The starting design is a nanobody set against a bacterial UspA domain-containing protein, where it covers a helical surface and an adjoining loop. Everything said here about structure and binding is computed rather than measured, and may be mistaken. Residues are numbered sequentially along each chain, not by an antibody scheme.

Target: MAATKVLVPYNFTTQEEKALDFVINTFSQVKEAKITLFNAYPALPSVDMSASPELSKMKGPIASLSKELTEREEALKSVRQYLLDNGFDEDRVDYVFKERKKSVAEEIADLVTNGHYRVVVLSRQPVKVTRLFGRGVHAKLLSTLKNITICIAT

Starting nanobody: DVQLVESGGGLVQAGGSLRVSCAASGRKLSRNDRGWFRQAPGKEREFVAAINGVGGSTYYADSVKGRFTISRDSAKNTVYLQMNSLKPEDTAVYYCAAPRVPLLEELDEPDAYHYWGQGTQVTVSS

Computed backbone of the complex, before any changes:
Amino acid sequence: MAATKVLVPYNFTTQEEKALDFVINTFSQVKEAKITLFNAYPALPSVDMSASPELSKMKGPIASLSKELTEREEALKSVRQYLLDNGFDEDRVDYVFKERKKSVAEEIADLVTNGHYRVVVLSRQPVKVTRLFGRGVHAKLLSTLKNITICIAT
Amino acid sequence: DVQLVESGGGLVQAGGSLRVSCAASGRKLSRNDRGWFRQAPGKEREFVAAINGVGGSTYYADSVKGRFTISRDSAKNTVYLQMNSLKPEDTAVYYCAAPRVPLLEELDEPDAYHYWGQGTQVTVSS
Repeated sequence: MAATKVLVPYNFTTQEEKALDFVINTFSQVKEAKITLFNAYPALPSVDMSASPELSKMKGPIASLSKELTEREEALKSVRQYLLDNGFDEDRVDYVFKERKKSVAEEIADLVTNGHYRVVVLSRQPVKVTRLFGRGVHAKLLSTLKNITICIAT
Repeated sequence: DVQLVESGGGLVQAGGSLRVSCAASGRKLSRNDRGWFRQAPGKEREFVAAINGVGGSTYYADSVKGRFTISRDSAKNTVYLQMNSLKPEDTAVYYCAAPRVPLLEELDEPDAYHYWGQGTQVTVSS
């Protein structure tokens, strides 16, 4: 049987615990289901420290941002381990941790298309994001992707 | 199958120091973020401090910043809260908590934490 690829964009909020519960309850016993956790992180500033004395003073803040990215990837690995502890075999869960070069919605859409994912599992979006910008990640994905199942866990 | 046990509470005079501990049993908590919360009689449970399980980044409520220090002994699966310059207002039951998965935001939200200990009483006399 062909593997069913499930993409789980994950941004470390309490809302996303609902998505994890759905994934565990729905797919843990489905041996052909493979889960990919996905986080697109913002790029670190690119700064030439030798260009001026003011830029040299940024070494501490830049090191702090690099530490935050390391902690973010380790947190994503811990979420993978949580799924493994809740019924998934080691070869059924992987993760993608990459620099965001476009909107988060566009990064998700690209990964779905290029990776041939059949299911995307999302959590509820904050109301303020939807109100202020008119469209959130969910609306963008619905308008862009075809022939995919999108689950929204609330 | 996950249990958090606080210890080290007690009675101390204002200006004194006390260290409370939070030991975890069970192996299902990877990366072991820990939060300390407290609850005084008649008040809501409030955030005190948290430590990230991997990088060890620490976070403090404004009311305790500079006086309290959270630290971790990964070998013992134990988190400590060192409380210095104690005030009568610090009197509360202190609770240890852990989430199911790592928190990068909302560390001060009690609803983000799934596992809770029974608490240890800290009393600061004037």

CDR3 makes most of the contact. Its Arg100 forms salt bridges with the target's Glu17 and Asp21 and hydrogen-bonds to Tyr82. The nonpolar Val101, Pro102 and Leu104 lie across the target's Phe12, Leu20, Arg72, Ala75, Ser78, Val79 and Tyr82, while the binder's Glu106 hydrogen-bonds to Thr14. From CDR1 and CDR2, Arg31 and Val54 both reach the target's Glu74.

The first trial makes S30G and E106V, which are predicted to lower affinity relative to the start. Ser30 only grazed the target's Ser78, whereas Glu106 bonded to both the side chain and backbone of Thr14, as valine's side chain cannot. The variant has no reliable pose, so either mutation could be responsible, and the start remains the current lead.

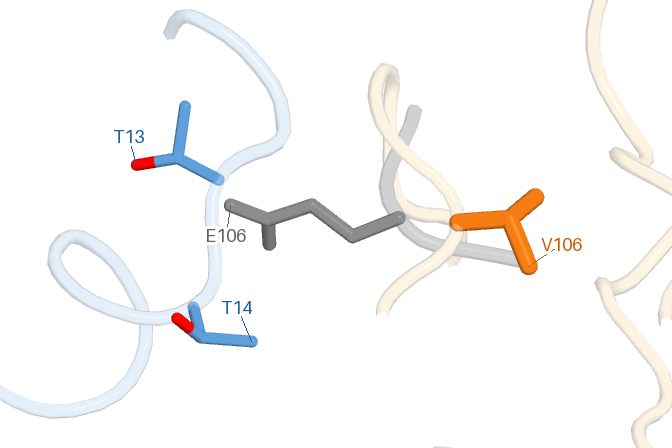
E106V beside the target's Thr13 and Thr14, with the old side chain gray, the new one orange and target residues blue. Dashes in these pictures mark polar contacts in a single prediction; only those that persist from model to model count as bonds in the text.

If G56Y and S57D are made in CDR2, the binder is expected to bind about equally well. Where glycine had no lasting contact, Tyr56 lies against the target's Lys67 and Glu71 and hydrogen-bonds to the lysine. Asp57 gives up serine's faint touch on Lys67, and the binder's Pro102 leaves Ser78. Gains and losses may cancel, and neither mutation is kept.

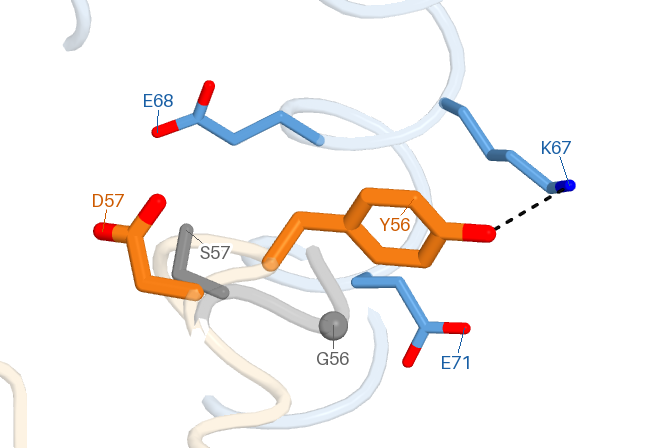
G56Y and S57D near the target's Lys67, Glu68 and Glu71, with the old binder laid onto the new pose.

The V101A and E105L variant is modelled as a far weaker binder than the current lead. Val101 sat against the target's Leu20, Val79 and Tyr82, a hydrophobic patch that alanine is probably too short to cover. Glu105 only brushed Phe12. Lost packing is a plausible cause, but no dependable pose emerges to test it.

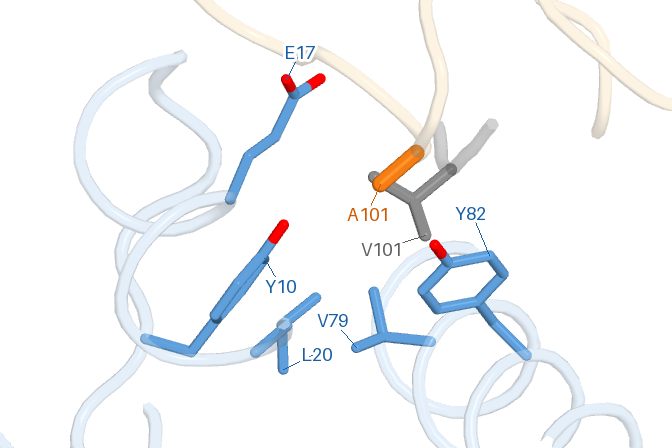
V101A among the target's Tyr10, Glu17, Leu20, Val79 and Tyr82.

The prediction for S30L with V54R is a large loss of affinity. Both add bulk, one where Ser30 skimmed the target's Ser78 and the other where Val54 rested on Glu74. Arginine might seem a natural partner for that glutamate, yet the complex finds no trustworthy pose. Crowding is possible, though there are no new contacts to show it.

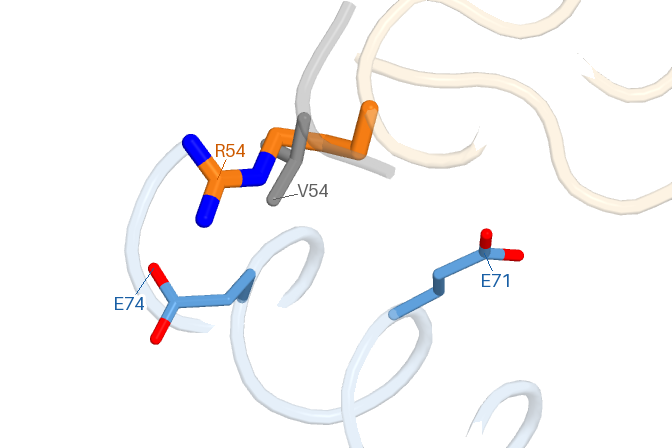
V54R beside the target's Glu71 and Glu74.

With the current lead as the baseline, P102A and L104I leave predicted affinity about level. In CDR3, Ala102 keeps the target's Ala75 but loses Ser78, and Ile104 keeps Phe12 and Arg72 but loses Ala75. In CDR2, Asn52 picks up Glu71. Modest nonpolar swaps seem tolerable here, but these are not carried forward.

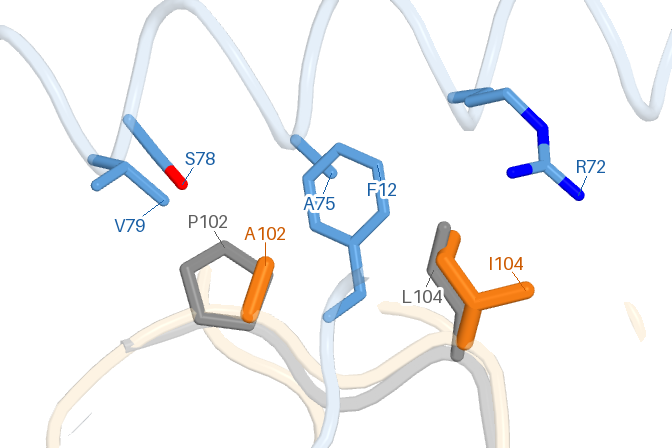
L104I and P102A against the target's Phe12, Arg72, Ala75, Ser78 and Val79.

If R31N and D33S are made in CDR1, the binder is predicted to bind better. Asn31 surrenders arginine's salt bridge to the target's Glu74 and hardly reaches Ser78, while position 33 has no steady contact before or after. Elsewhere, the binder's Ser30 meets Gln81, Val54 gains Phe12 and a backbone hydrogen bond with Arg72, and Leu104 slips off Arg72. The smaller side chains may let the loops settle differently, although neither can be credited alone. This becomes the current lead.

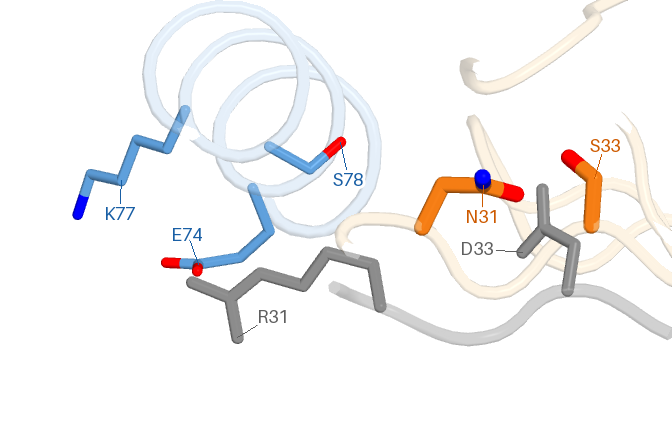
R31N and D33S near the target's Glu74, Lys77 and Ser78.

Set against that lead, the G56S and R100Y variant is a weaker binder in the model. Gly56 had come to make a backbone hydrogen bond to the target's Glu71, which Ser56 loses. Tyr100 still leans on the target's Tyr82, but forfeits the hydrogen bond to it and the salt bridges to Glu17 and Asp21. A neutral ring is probably a poor match for that acidic pair.

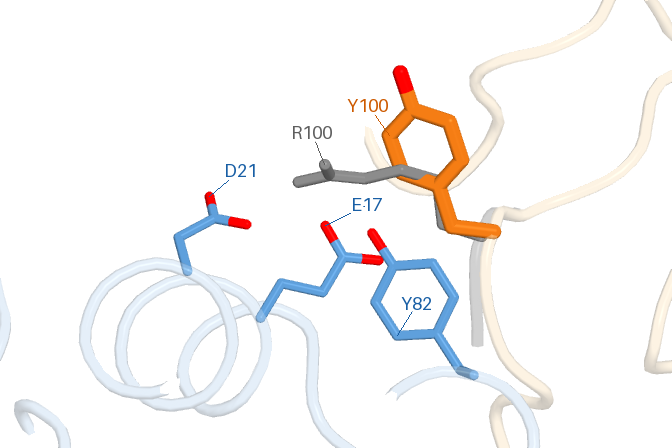
R100Y facing the target's Glu17, Asp21 and Tyr82.

For V101I with L103I, the computed effect is a gain in affinity. With one more carbon, Ile101 holds the target's Leu20 and Tyr82 and also reaches Tyr10, Glu16 and Glu17. Ile103 adds Phe12 to leucine's contacts with Thr13 and Thr14. In CDR2, Asn52 now hydrogen-bonds to the target's Glu71, and Val54 trades Phe12 and Arg72 for Glu71 and Glu74. Fuller nonpolar packing likely explains the gain, and both mutations join the current lead.

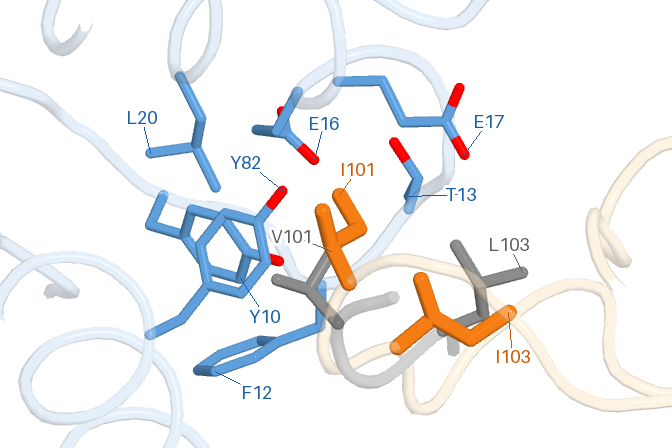
V101I and L103I against the target's Tyr10, Phe12, Thr13, Glu16, Glu17, Leu20 and Tyr82.

Relative to the current lead, A112N and H114N lower the predicted affinity. These CDR3 positions made little or no contact, and now Asn112 hydrogen-bonds to the target's Thr14 and Asn114 to Glu17. The binder's Glu106 loses its own bond to Thr14, but the contacts do not really account for the decline.

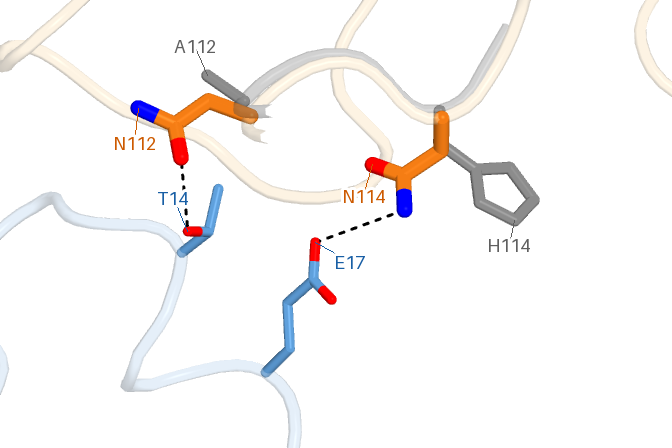
A112N and H114N beside the target's Thr14 and Glu17.

With P102Y and E105D, the binder is expected to bind much worse. In the current lead, Pro102 nestles against the target's Ser78 and Val79 and makes a backbone hydrogen bond to Tyr10, but tyrosine lies on Phe12 and Ala75 instead. Glu105 has by now acquired a backbone bond with the target's Phe12, contact with Thr13 and a salt bridge to Arg72, all of which the shorter aspartate loses. CDR2's hydrogen bonds to Glu71 go too. Excess bulk at 102 and insufficient reach at 105 could each contribute.

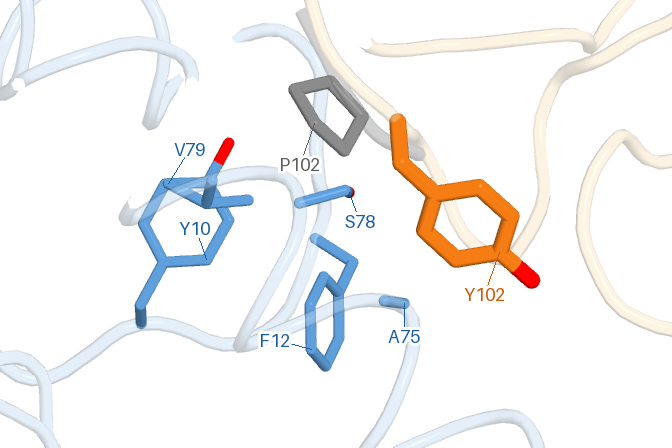
P102Y among the target's Tyr10, Phe12, Ala75, Ser78 and Val79.

The N52H and I101H variant comes out as a much weaker predicted binder than the current lead. His52 preserves the hydrogen bond to the target's Glu71, but His101 lets go of Tyr10 and Glu16, and the neighbouring Arg100 loses its bridge to Asp21. Suspicion falls on position 101, where a flat, polar ring probably fits less well than isoleucine.

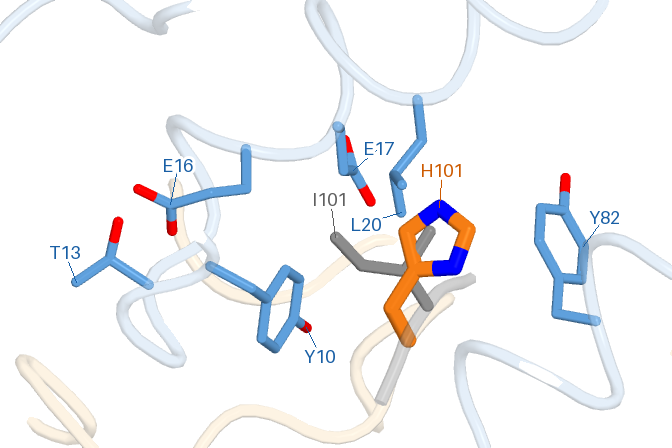
I101H among the target's Tyr10, Thr13, Glu16, Glu17, Leu20 and Tyr82.

Pairing S57D with R100Y brings a steep fall in computed affinity. Tyr100 again retains only its packing on the target's Tyr82. Aspartate at 57 was tolerated earlier, but Ser57 now hydrogen-bonds to the target's Glu71, and a carboxylate loses that bond and may be repelled. The pose shifts, with the binder's Asn52 also releasing Glu71.

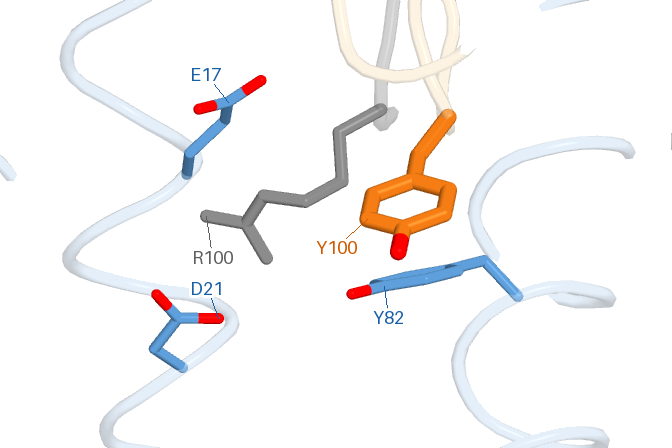
R100Y with the target's Glu17, Asp21 and Tyr82.

Against the current lead, I103V and L104K sharply reduce predicted affinity. Val103 keeps only the target's Thr14, dropping Phe12 and Thr13. Lys104 stays on Phe12 and hydrogen-bonds to Asn11, but abandons leucine's packing on Arg72 and Ala75 and puts a positive charge near that arginine. Repulsion and thinner packing are both likely costs.

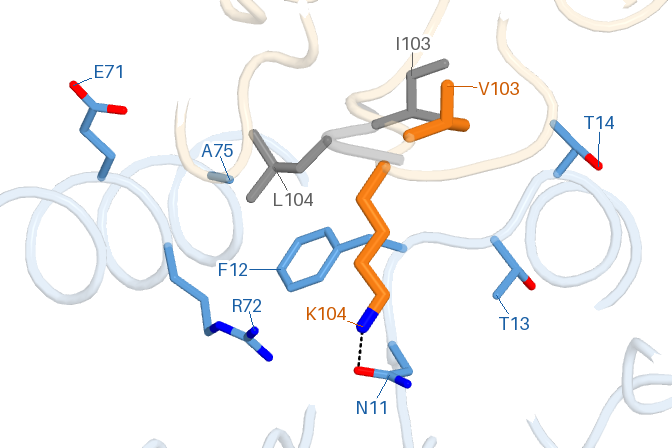
L104K and I103V near the target's Asn11, Phe12, Thr13, Thr14, Glu71, Arg72 and Ala75.

If S57H and L104Y are made, the modelled binding is worse. His57 hydrogen-bonds to the target's Glu68 rather than Glu71, and Tyr104 keeps Phe12 and Ala75 but loses Arg72. The pose moves and the binder's Asn52 parts from Glu71, suggesting that one or both rings are too bulky for the lead's arrangement.

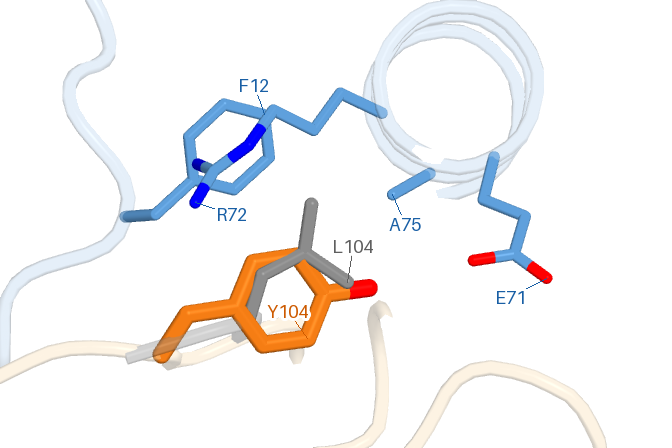
L104Y beside the target's Phe12, Glu71, Arg72 and Ala75.

The R100N and L104M variant is also expected to bind more weakly than the current lead. Asn100 hydrogen-bonds to the target's Glu17 and Tyr82 but cannot form salt bridges, and Met104 holds Phe12 and Arg72 while losing Ala75. Since isoleucine at 104 lost that same contact in a neutral trial, the missing charge at 100 is the likelier cause.

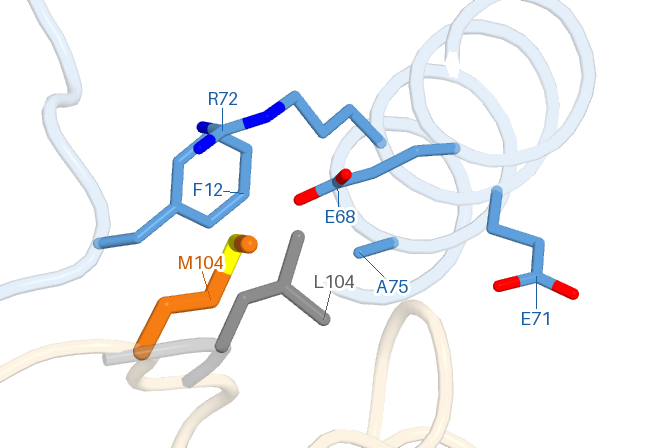
L104M beside the target's Phe12, Glu68, Glu71, Arg72 and Ala75.

The prediction for K28P with A112S is higher affinity. Position 28, in CDR1, has no steady contact as either residue, though proline may stiffen the loop. Ser112 turns a glancing touch on the target's Thr14 into a backbone hydrogen bond. The binder's Glu105 gains packing on Phe12, while Ile103's packing and Glu106's bond on Thr14 are lost. Asn112 also bonded to Thr14, in a variant that fared worse, so a bond there is no full explanation. Both mutations enter the current lead.

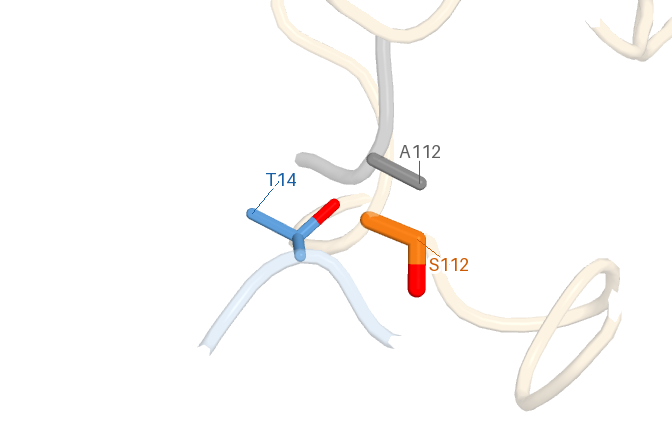
A112S beside the target's Thr14.

With this lead as the baseline, N52S and I101L lower predicted affinity. Ser52 loses asparagine's hydrogen bond to the target's Glu71, perhaps because it is too short. Leu101 gains Val79 but leaves Tyr10, Glu16 and Leu20, which suggests that the position of the branch matters as well as hydrophobicity. The pose shifts, and the binder's Gly55 and Ser57 lose their bonds to Lys67 and Glu71 respectively.

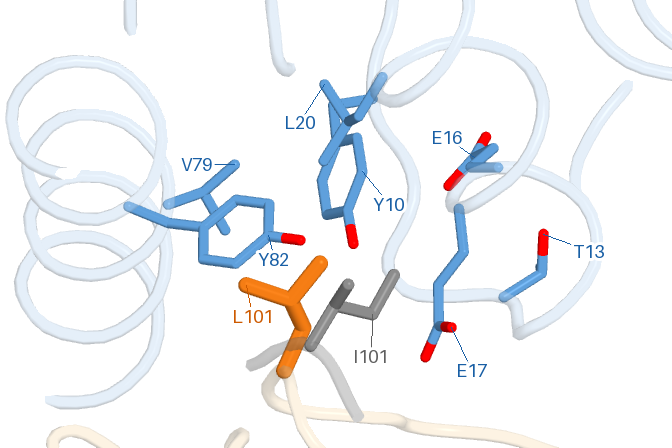
I101L among the target's Tyr10, Thr13, Glu16, Glu17, Leu20, Val79 and Tyr82.

The best design overall therefore carries K28P, R31N, D33S, V101I, L103I and A112S. It is predicted to bind far better than the start, with a confidently modelled interface.

Final nanobody: DVQLVESGGGLVQAGGSLRVSCAASGRPLSNNSRGWFRQAPGKEREFVAAINGVGGSTYYADSVKGRFTISRDSAKNTVYLQMNSLKPEDTAVYYCAAPRIPILEELDEPDSYHYWGQGTQVTVSS

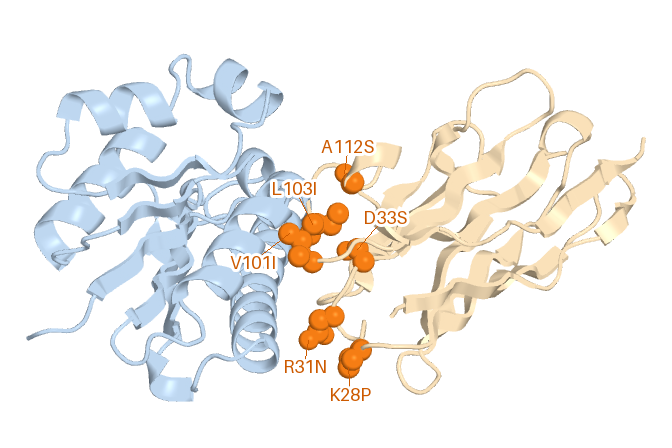
The final complex, with the target pale blue, the binder pale orange and the side chains that differ from the start as orange spheres.

Bearing in mind that every mutation was tried in a pair, the predictions favor an interface carried by CDR3 positions 100 to 105. They favor arginine at 100 for the target's Glu17 and Asp21, isoleucine at 101 between Tyr10, Leu20 and Tyr82, and a compact residue such as proline at 102 by Ser78 and Val79. Isoleucine at 103 and leucine at 104 supply branched nonpolar cover for the target's Phe12, and glutamate at 105 has the length to reach Arg72. In CDR2, the neutral donors Asn52 and Ser57 suit the target's Glu71, with the small Val54 packed alongside.

What the predictions disfavor is losing the charge at 100, shrinking or reshaping 101, placing rings at 102 or 104, bringing lysine near the target's Arg72, and breaking CDR2's hold on Glu71. Polar contacts at the rim, whether a salt bridge to the target's Glu74 or extra hydrogen bonds to Thr14, appear to matter less than a well-seated CDR3.